# Editing an antibody Fv against a Fulvivirga HPF/RaiA protein

The target was a ribosome-associated protein of the HPF/RaiA family from Fulvivirga sp., possibly a single domain of it. The site comprised a face of β-strands bearing aromatic and charged side chains, an adjoining loop and part of a helix.

Target sequence: MKTIIEFVETARNEELETRVNEEVAKISERYDWITAAFVYFRKDNAAVGNCLCELEIRLPGNPIFIKESADNFNLAITKTIEAVKRQLEKRKEKLYHH

Starting Fv: VH: QVQLQESGAELVRPGASVKLSCKASGYTFSDGYMNWVKQRPGQGLEWIGNIDIEDGTTNYNQKFKDKATLTVDKSSNTAYIQLSSPTSEDSAVYYCTRQDANIQYWGQGTTLTVSA VL: DIQLTQSPALMSASPGEKVTMTCSASSSFPAVYWYQQKPRSSPKPWIYLTDELASGVPARFSGSGSGTSYSLTISSMEAEDAATYYCQQEYRSRLTFGGGTKLELK

Structure prediction before any mutation:
Amino acid sequence: MKTIIEFVETARNEELETRVNEEVAKISERYDWITAAFVYFRKDNAAVGNCLCELEIRLPGNPIFIKESADNFNLAITKTIEAVKRQLEKRKEKLYHH
Amino acid sequence: QVQLQESGAELVRPGASVKLSCKASGYTFSDGYMNWVKQRPGQGLEWIGNIDIEDGTTNYNQKFKDKATLTVDKSSNTAYIQLSSPTSEDSAVYYCTRQDANIQYWGQGTTLTVSA
Amino acid sequence: DIQLTQSPALMSASPGEKVTMTCSASSSFPAVYWYQQKPRSSPKPWIYLTDELASGVPARFSGSGSGTSYSLTISSMEAEDAATYYCQQEYRSRLTFGGGTKLELK
């Protein structure tokens, strides 16, 4: 399983890369049918909550796409990981019921 | 193995609506987008849009929004593209393509010729 | 939508030459897919996720890149490598193709 991280028009941050790689690795261990993860860090022009974390998970069926915003990227990662785990549980049930 | 079987070549007059099909088989998961791609003779590949075979949700390239209508028959695992008011610009090979995980599968292509 | 520009549009190479072609994007994205297409055939998946060769692709092919710039390289040209190569990206289930690089045998 491959994880690719992009900082889109914002400064690269090695601590964020390390954290999100660790979080995705845990997800990959639990959901071993995931084939790729794409992570995007962006800032928008909002005065508050302008740090965005987008996560796209490739797996059987349609990709899962999550986008969350927060006042900093670490909180955005937390929200994104929580949301994607919920979607992965739904997909797991669909895969095992077929 | 995933297999995408497209309908046969079509020859139509300008303005005569045409509908092409792509039947999917051999995959283990029914969810997913079927994509349609256009290629004119000697030209590159253009994404037209896609449709979710399970629930019919569509995404269109803005260029083709008023030209193409994508539909699906879930019971037969068949996706369709209908081209409205064809012109010579619509003469092309039309491919269906689908991603399963990271692997993309392509149909053999359907040649559409629009001539007077 | 992200726009992909391939360079050069047309190139030729003699057997044994190193070949490099590029795919540039209007904004950053994490990965590209490459296809090989020969006349009268559908595009064939060639490289996925930037650098992973599809099944059956000779080891002389490689892919690299990140951000807005990606490359396909042939370490030593073979006659059978003459074809048109397309890059493609996908974002939120929407696909974009580059315009293609036609590679001819010199």

Binder residues carry the prefix H: (heavy chain) or L: (light chain) and are numbered sequentially along each chain; target residues have no prefix. All structures and effects on binding were computed, not measured. Each trial edited the best design so far, the incumbent, and was compared with it.

## Trial 1: H:Y33Q + L:F29Y + L:Y91L

H:Tyr33 (CDR-H1) lay against Asn62 and hydrogen-bonded to it through the backbone, while L:Phe29 (CDR-L1) grazed Glu6. L:Tyr91 (CDR-L3) rested on Tyr40 and hydrogen-bonded to Arg42 and Glu54. For this variant, predicted binding deteriorated, and the incumbent was kept. No reliable pose emerged. Leucine cannot reproduce the hydrogen bonds of L:Tyr91, a plausible cost that was not separated from the other edits.

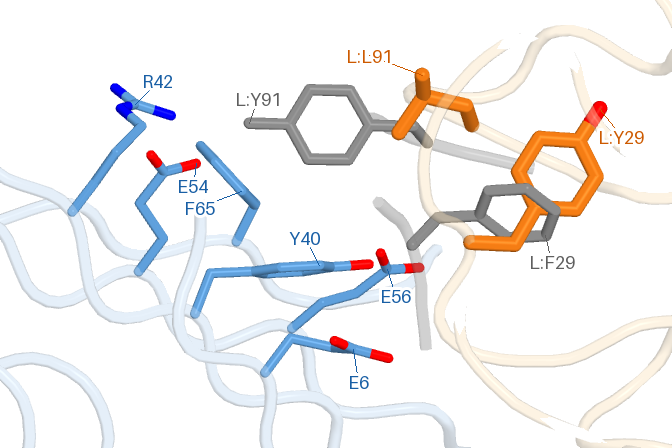
L:Y91L and L:F29Y are shown near Glu6, Tyr40, Arg42 and Glu54, with old side chains gray, new ones orange and target residues blue. Dashes in these pictures mark polar contacts in a single prediction; some don't hold up in repeat predictions, and the text doesn't count them.

## Trial 2: H:Y33W + H:N102S + L:E52S

H:Tyr33 contacted Asn62, H:Asn102 (CDR-H3) hydrogen-bonded to the side chain and backbone of Thr35, and L:Glu52 (CDR-L2) formed a salt bridge with Lys2. Taken together, the edits appeared to disfavor modelled binding and were discarded. The variant could not be placed with confidence. The serines may have been too short to reach the former partners, or tryptophan too bulky beside Asn62.

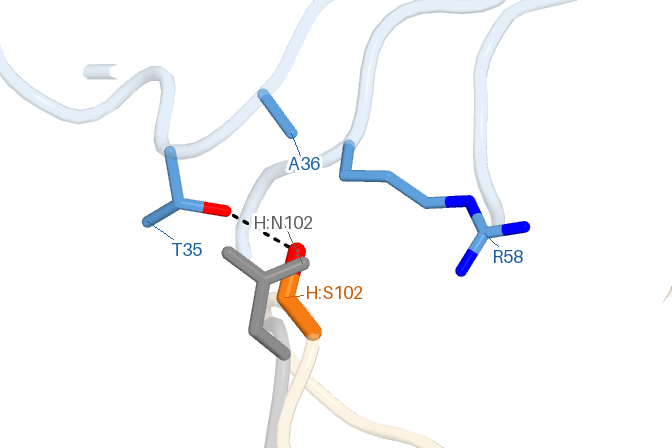
H:N102S is shown with Thr35, Ala36 and Arg58.

## Trial 3: L:S93R

L:Ser93 (CDR-L3) made marginal contact with Pro63. Versus the incumbent, the variant was predicted to bind about equally well and was not adopted. Arginine only brushed Pro63 and Phe65, neither of which offers a complementary charge. H:Phe29 lost its packing against Pro60 and Leu95, and H:Tyr33 its backbone bond to Asn62, suggesting that these contacts were dispensable.

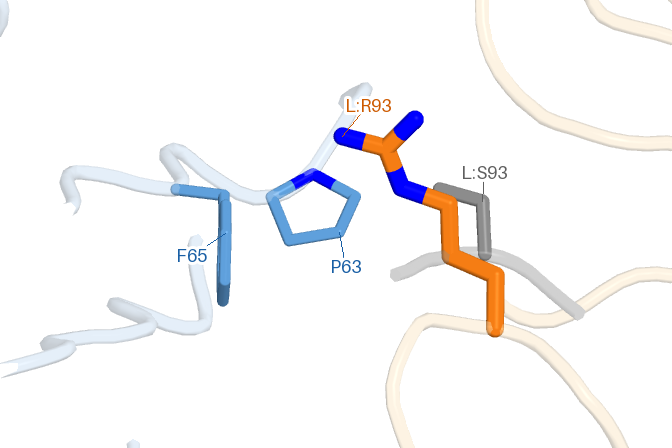
L:S93R is shown with Pro63 and Phe65.

## Trial 4: H:D100G + L:S28T + L:Y33G

H:Asp100 (CDR-H3) skimmed Pro60 and Gly61. In CDR-L1, L:Ser28 hydrogen-bonded to Glu6 and L:Tyr33 to Arg58. The model suggested that these edits left recognition of the target about the same, so the incumbent stood. Neither glycine kept a stable contact, threonine merely grazed Glu6, and H:Ala101 gained packing against Leu59. Either the lost hydrogen bonds contributed little or the new packing offset them.

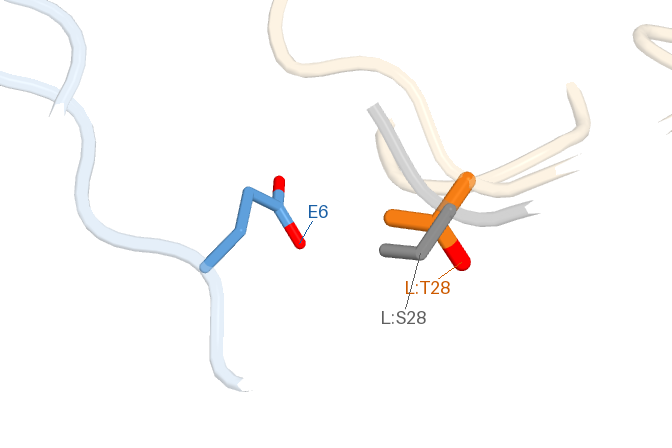
L:S28T is shown with Glu6.

## Trial 5: L:V32T

L:Val32 (CDR-L1) had no persistent contact with the target. Predicted binding after the edit was essentially unchanged, and valine was retained. Threonine, similar in shape but polar, also found no steady partner, which probably explains the neutral result.

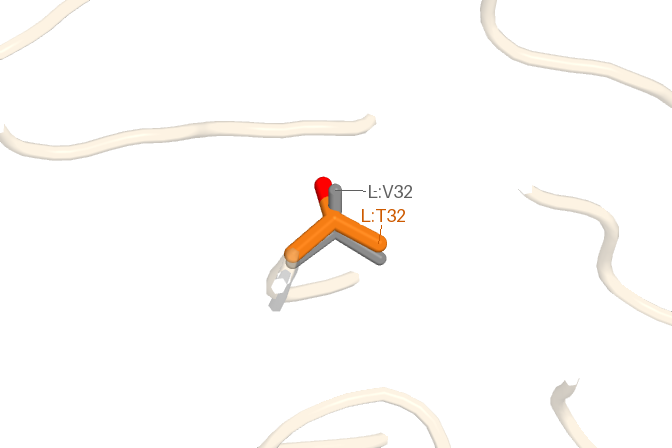
L:V32T is shown with no target residue near enough to be drawn.

## Trial 6: H:D31L + H:G32L + H:D100M

In CDR-H1, H:Asp31 formed a salt bridge with Lys94, and the H:Gly32 backbone hydrogen-bonded to Asn62. H:Asp100 lightly touched Pro60 and Gly61. For this variant, computed binding deteriorated sharply, and the edits were dropped. No dependable pose was obtained. Removing the charge or crowding the target loop with a side chain in place of glycine could each have contributed.

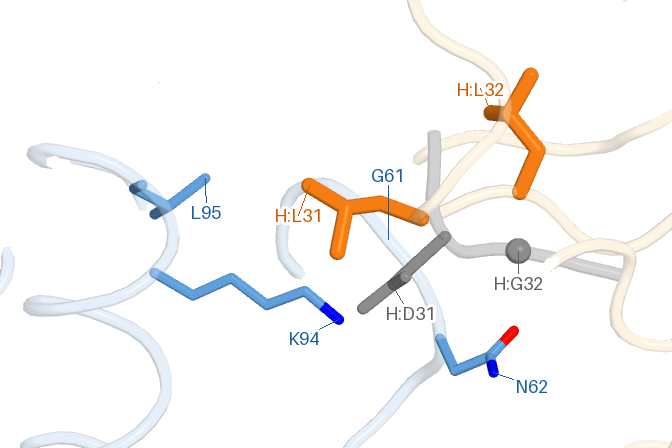
H:D31L and H:G32L, overlaid on the incumbent's pose, are shown with Gly61, Asn62, Lys94 and Leu95.

## Trial 7: L:P30A

L:Pro30 (CDR-L1) sat against Ile4, Glu6, Phe38 and Tyr40 on the strand face. Taken on its own, the edit appeared to favor modelled binding strongly, and the variant became the incumbent. Alanine kept the packing with Ile4, Phe38 and Tyr40 and added a backbone hydrogen bond to Tyr40. The backbone of framework residue L:Gly67 also gained a bond to Glu6. Removing the proline ring frees a backbone amide and relaxes the loop, which may have let the light chain settle better onto the strands.

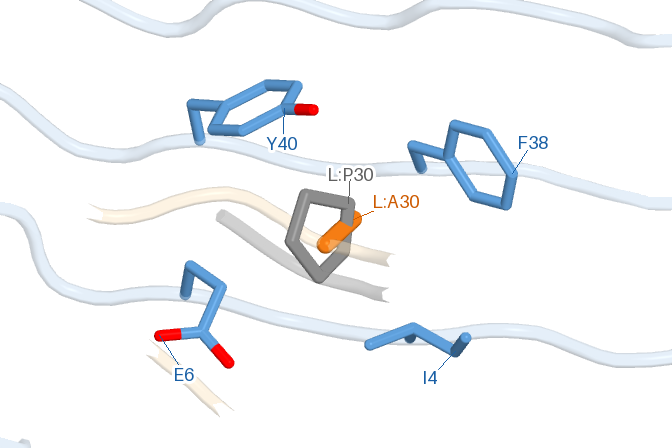
L:P30A is shown with Ile4, Glu6, Phe38 and Tyr40.

## Trial 8: H:Y33F

H:Tyr33 met Asn62 through packing and a backbone hydrogen bond. Versus the incumbent, the variant was expected to be a comparable binder and was not carried forward. Phenylalanine still lay against Asn62, although the backbone bond was lost, as was a bond from H:Asn102 to Thr35. The tyrosine hydroxyl thus seemed unnecessary.

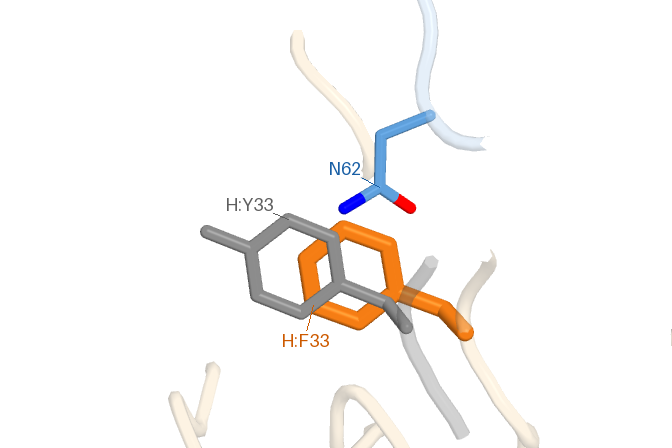
H:Y33F is shown with Asn62.

## Trial 9: H:S30T

H:Ser30 (CDR-H1) had only a glancing contact with His98. The model suggested that the edit did not appreciably affect recognition, and serine stayed. Threonine made no lasting contact, consistent with a peripheral position where an extra methyl group has little to engage.

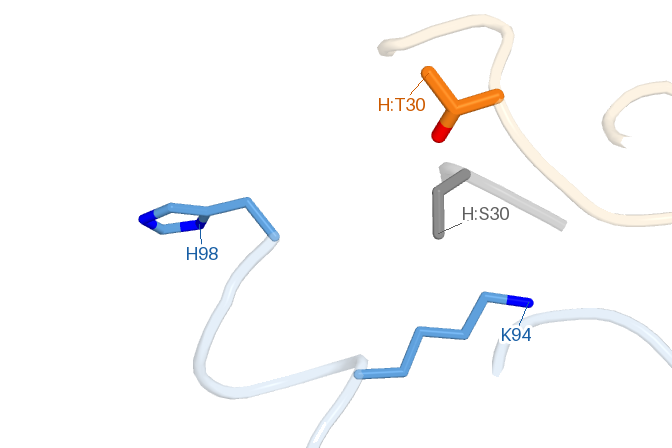
H:S30T is shown with Lys94 and His98.

## Trial 10: H:A101P + L:F29I + L:E52D

H:Ala101 (CDR-H3) loosely touched Thr35 and the stretch from Arg58 to Gly61. L:Phe29 grazed Glu6 and Tyr40, and L:Glu52 paired with Lys2. Predicted binding after these edits improved, and all three entered the incumbent. Proline packed against Thr35, isoleucine brushed Glu6, and aspartate preserved the salt bridge. Proline may have stiffened CDR-H3 in a useful shape, but its contribution was not isolated. The L:Ala30 backbone bond to Tyr40 disappeared, so that bond was apparently not essential.

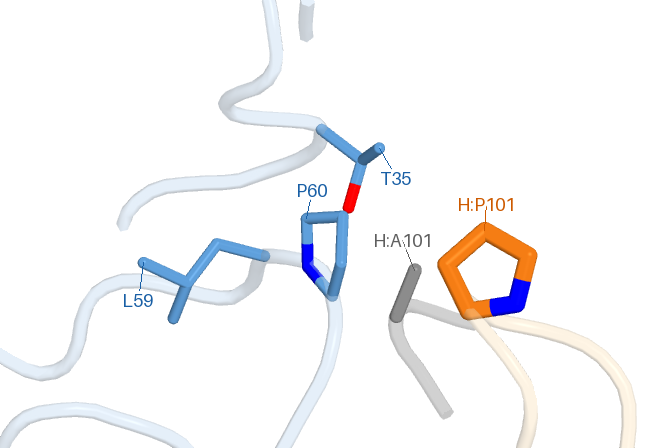
H:A101P is shown with Thr35, Leu59 and Pro60.

## Trial 11: L:L49Y

L:Leu49 (CDR-L2) nestled against Lys2, Ala36 and Phe38, with a backbone hydrogen bond to Lys2. For this variant, predicted binding deteriorated, so leucine was kept. Tyrosine made the same contacts, which therefore did not explain the result. Its larger, more rigid side chain may have fitted the patch less comfortably.

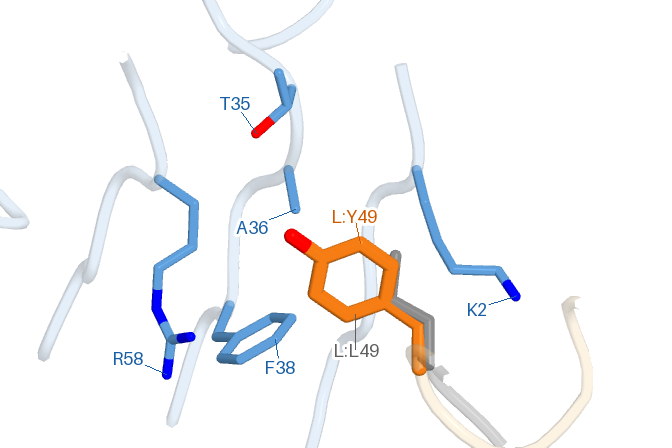
L:L49Y is shown with Lys2, Thr35, Ala36, Phe38 and Arg58.

## Trial 12: H:P101S + L:L49I + L:Y91F

H:Pro101 rested on Thr35, and L:Leu49 on Lys2, Ala36 and Phe38. L:Tyr91 lay against Tyr40 and hydrogen-bonded to Arg42 and Glu54. As a set, the edits appeared to disfavor modelled binding and were rejected. Serine only skimmed Thr35, Leu59 and Pro60, isoleucine lost Ala36, and phenylalanine kept Tyr40 but lacked the hydroxyl for the hydrogen bonds. L:Gly67 also lost its bond to Glu6. Any of these losses could have mattered, and new packing of H:Phe29 against Gly61, Arg91 and Lys94 evidently did not compensate.

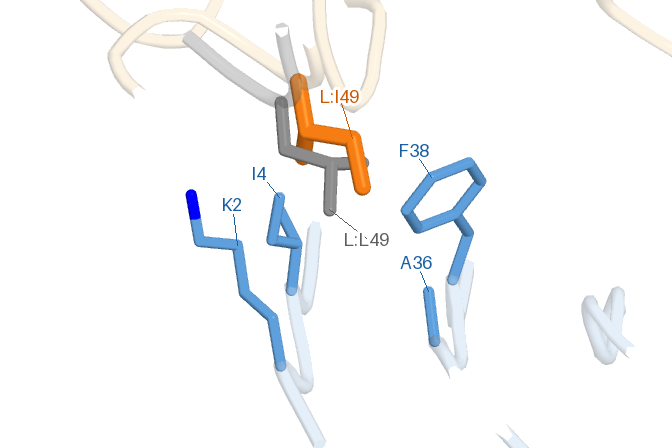
L:L49I is shown with Lys2, Ile4, Ala36 and Phe38.

## Trial 13: H:D52N + L:I29T + L:S93A

H:Asp52 (CDR-H2) hydrogen-bonded to Asn62, L:Ile29 grazed Glu6, and L:Ser93 now had no stable contact. Versus the incumbent, the variant was predicted to be the stronger binder and replaced it. Asparagine kept the bond to Asn62, threonine lightly touched Glu6 and Tyr40, and alanine packed against Phe65. In addition, H:Tyr33 gained packing with Pro63, H:Glu54 a hydrogen bond to Asn62, and H:Pro101 a backbone bond to Arg58. Removing a charge near H:Glu54 and presenting a nonpolar group to Phe65 may both have helped, although no single edit could be credited.

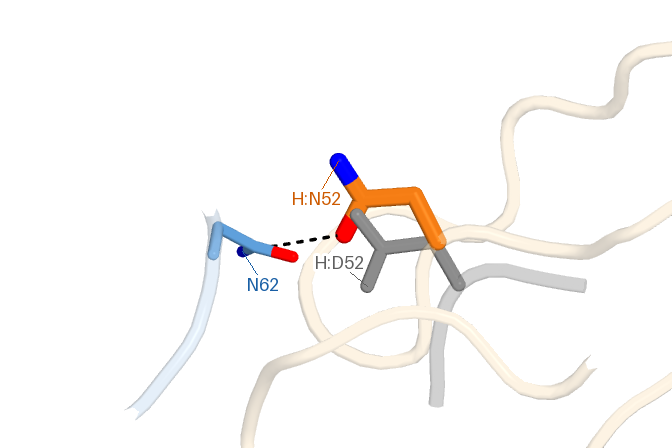
H:D52N is shown with Asn62.

## Trial 14: H:P101K

H:Pro101 lay against Thr35 and Leu59, with its backbone bonded to Arg58. The model suggested that the edit hindered recognition of the target, and proline was retained. Lysine held no steady contact, and L:Tyr91 lost its packing against Arg42. A long, positive side chain probably suited this compact site near Arg58 poorly.

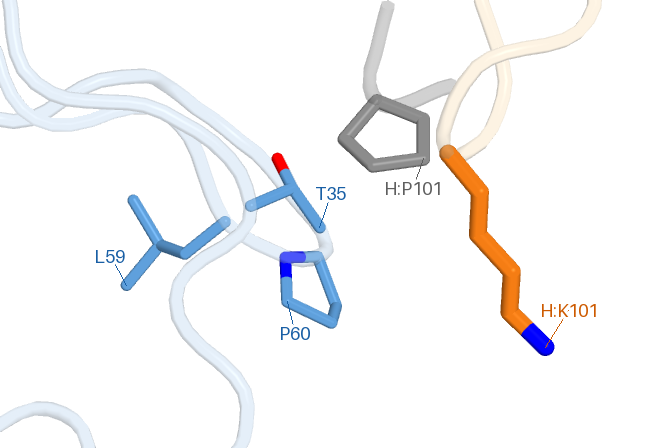
H:P101K is shown with Thr35, Leu59 and Pro60.

## Trial 15: H:G32Y + L:Y91N + L:R92L

The H:Gly32 backbone bonded to Asn62. L:Tyr91 packed against Tyr40, Arg42 and Glu54, hydrogen-bonding to the latter pair, and L:Arg92 (CDR-L3) rested on Phe65. Predicted binding after these edits was greatly reduced, and the incumbent stood. No trustworthy pose was found. Asparagine lacks the ring and reach of L:Tyr91, and added bulk at H:Gly32 may have obstructed the target loop, but the causes remained unresolved.

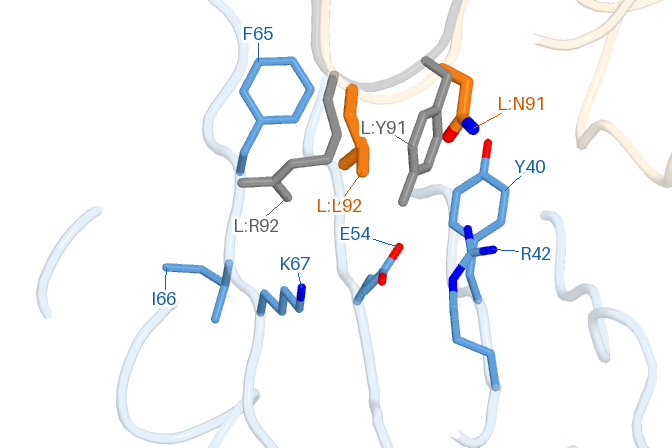
L:R92L and L:Y91N are shown with Tyr40, Arg42, Glu54, Phe65 and Lys67.

## Final design: H:D52N + H:A101P + L:F29T + L:P30A + L:E52D + L:S93A

The best design was the trial 13 variant, which also carried edits from trials 7 and 10. It was predicted to bind far better than the starting Fv, with a confidently modelled interface.

Final Fv: VH: QVQLQESGAELVRPGASVKLSCKASGYTFSDGYMNWVKQRPGQGLEWIGNINIEDGTTNYNQKFKDKATLTVDKSSNTAYIQLSSPTSEDSAVYYCTRQDPNIQYWGQGTTLTVSA VL: DIQLTQSPALMSASPGEKVTMTCSASSSTAAVYWYQQKPRSSPKPWIYLTDDLASGVPARFSGSGSGTSYSLTISSMEAEDAATYYCQQEYRARLTFGGGTKLELK

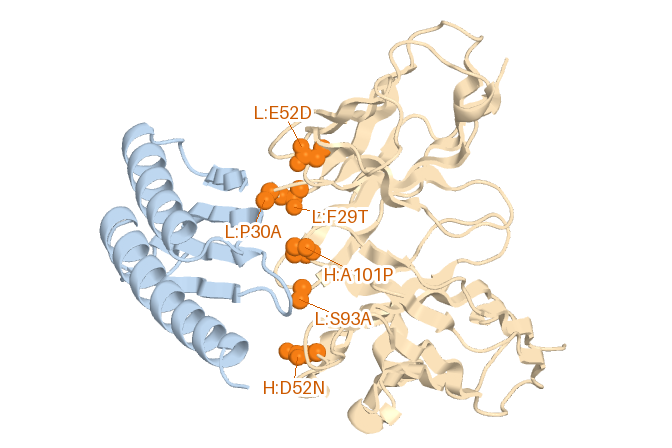
The final complex is shown with the target pale blue, the binder pale orange and side chains that differ from the start as orange spheres.

On the strand face, the predictions favored compact nonpolar side chains. L:Ala30 against Ile4, Phe38 and Tyr40 gave the clearest gain, and L:Leu49 was preferred to tyrosine beside Ala36 and Phe38. They also appeared to favor L:Tyr91, whose ring met Tyr40 while its hydroxyl could reach Arg42 and Glu54. Every variant lacking it fared worse, though each carried other edits. Acidic residues complemented the target's basic ones in the final model: L:Asp51 and L:Asp52 at Lys2, L:Glu90 at Arg58, and H:Glu54 at Lys94. These pairings were not tested individually.

Around the target loop, the favored design placed H:Pro101 against Thr35 and Leu59 and offered Asn62 hydrogen bonds from H:Gly32, H:Asn52 and H:Glu54. L:Arg92 and the small L:Ala93 covered Phe65, and phenylalanine had earlier served about as well as H:Tyr33. Single edits at the peripheral H:Ser30 and L:Val32 made little difference. The predictions argued against proline in place of L:Ala30, tyrosine in place of L:Leu49 and lysine in place of H:Pro101, and, on the evidence of combined edits only, against bulky replacements for H:Gly32.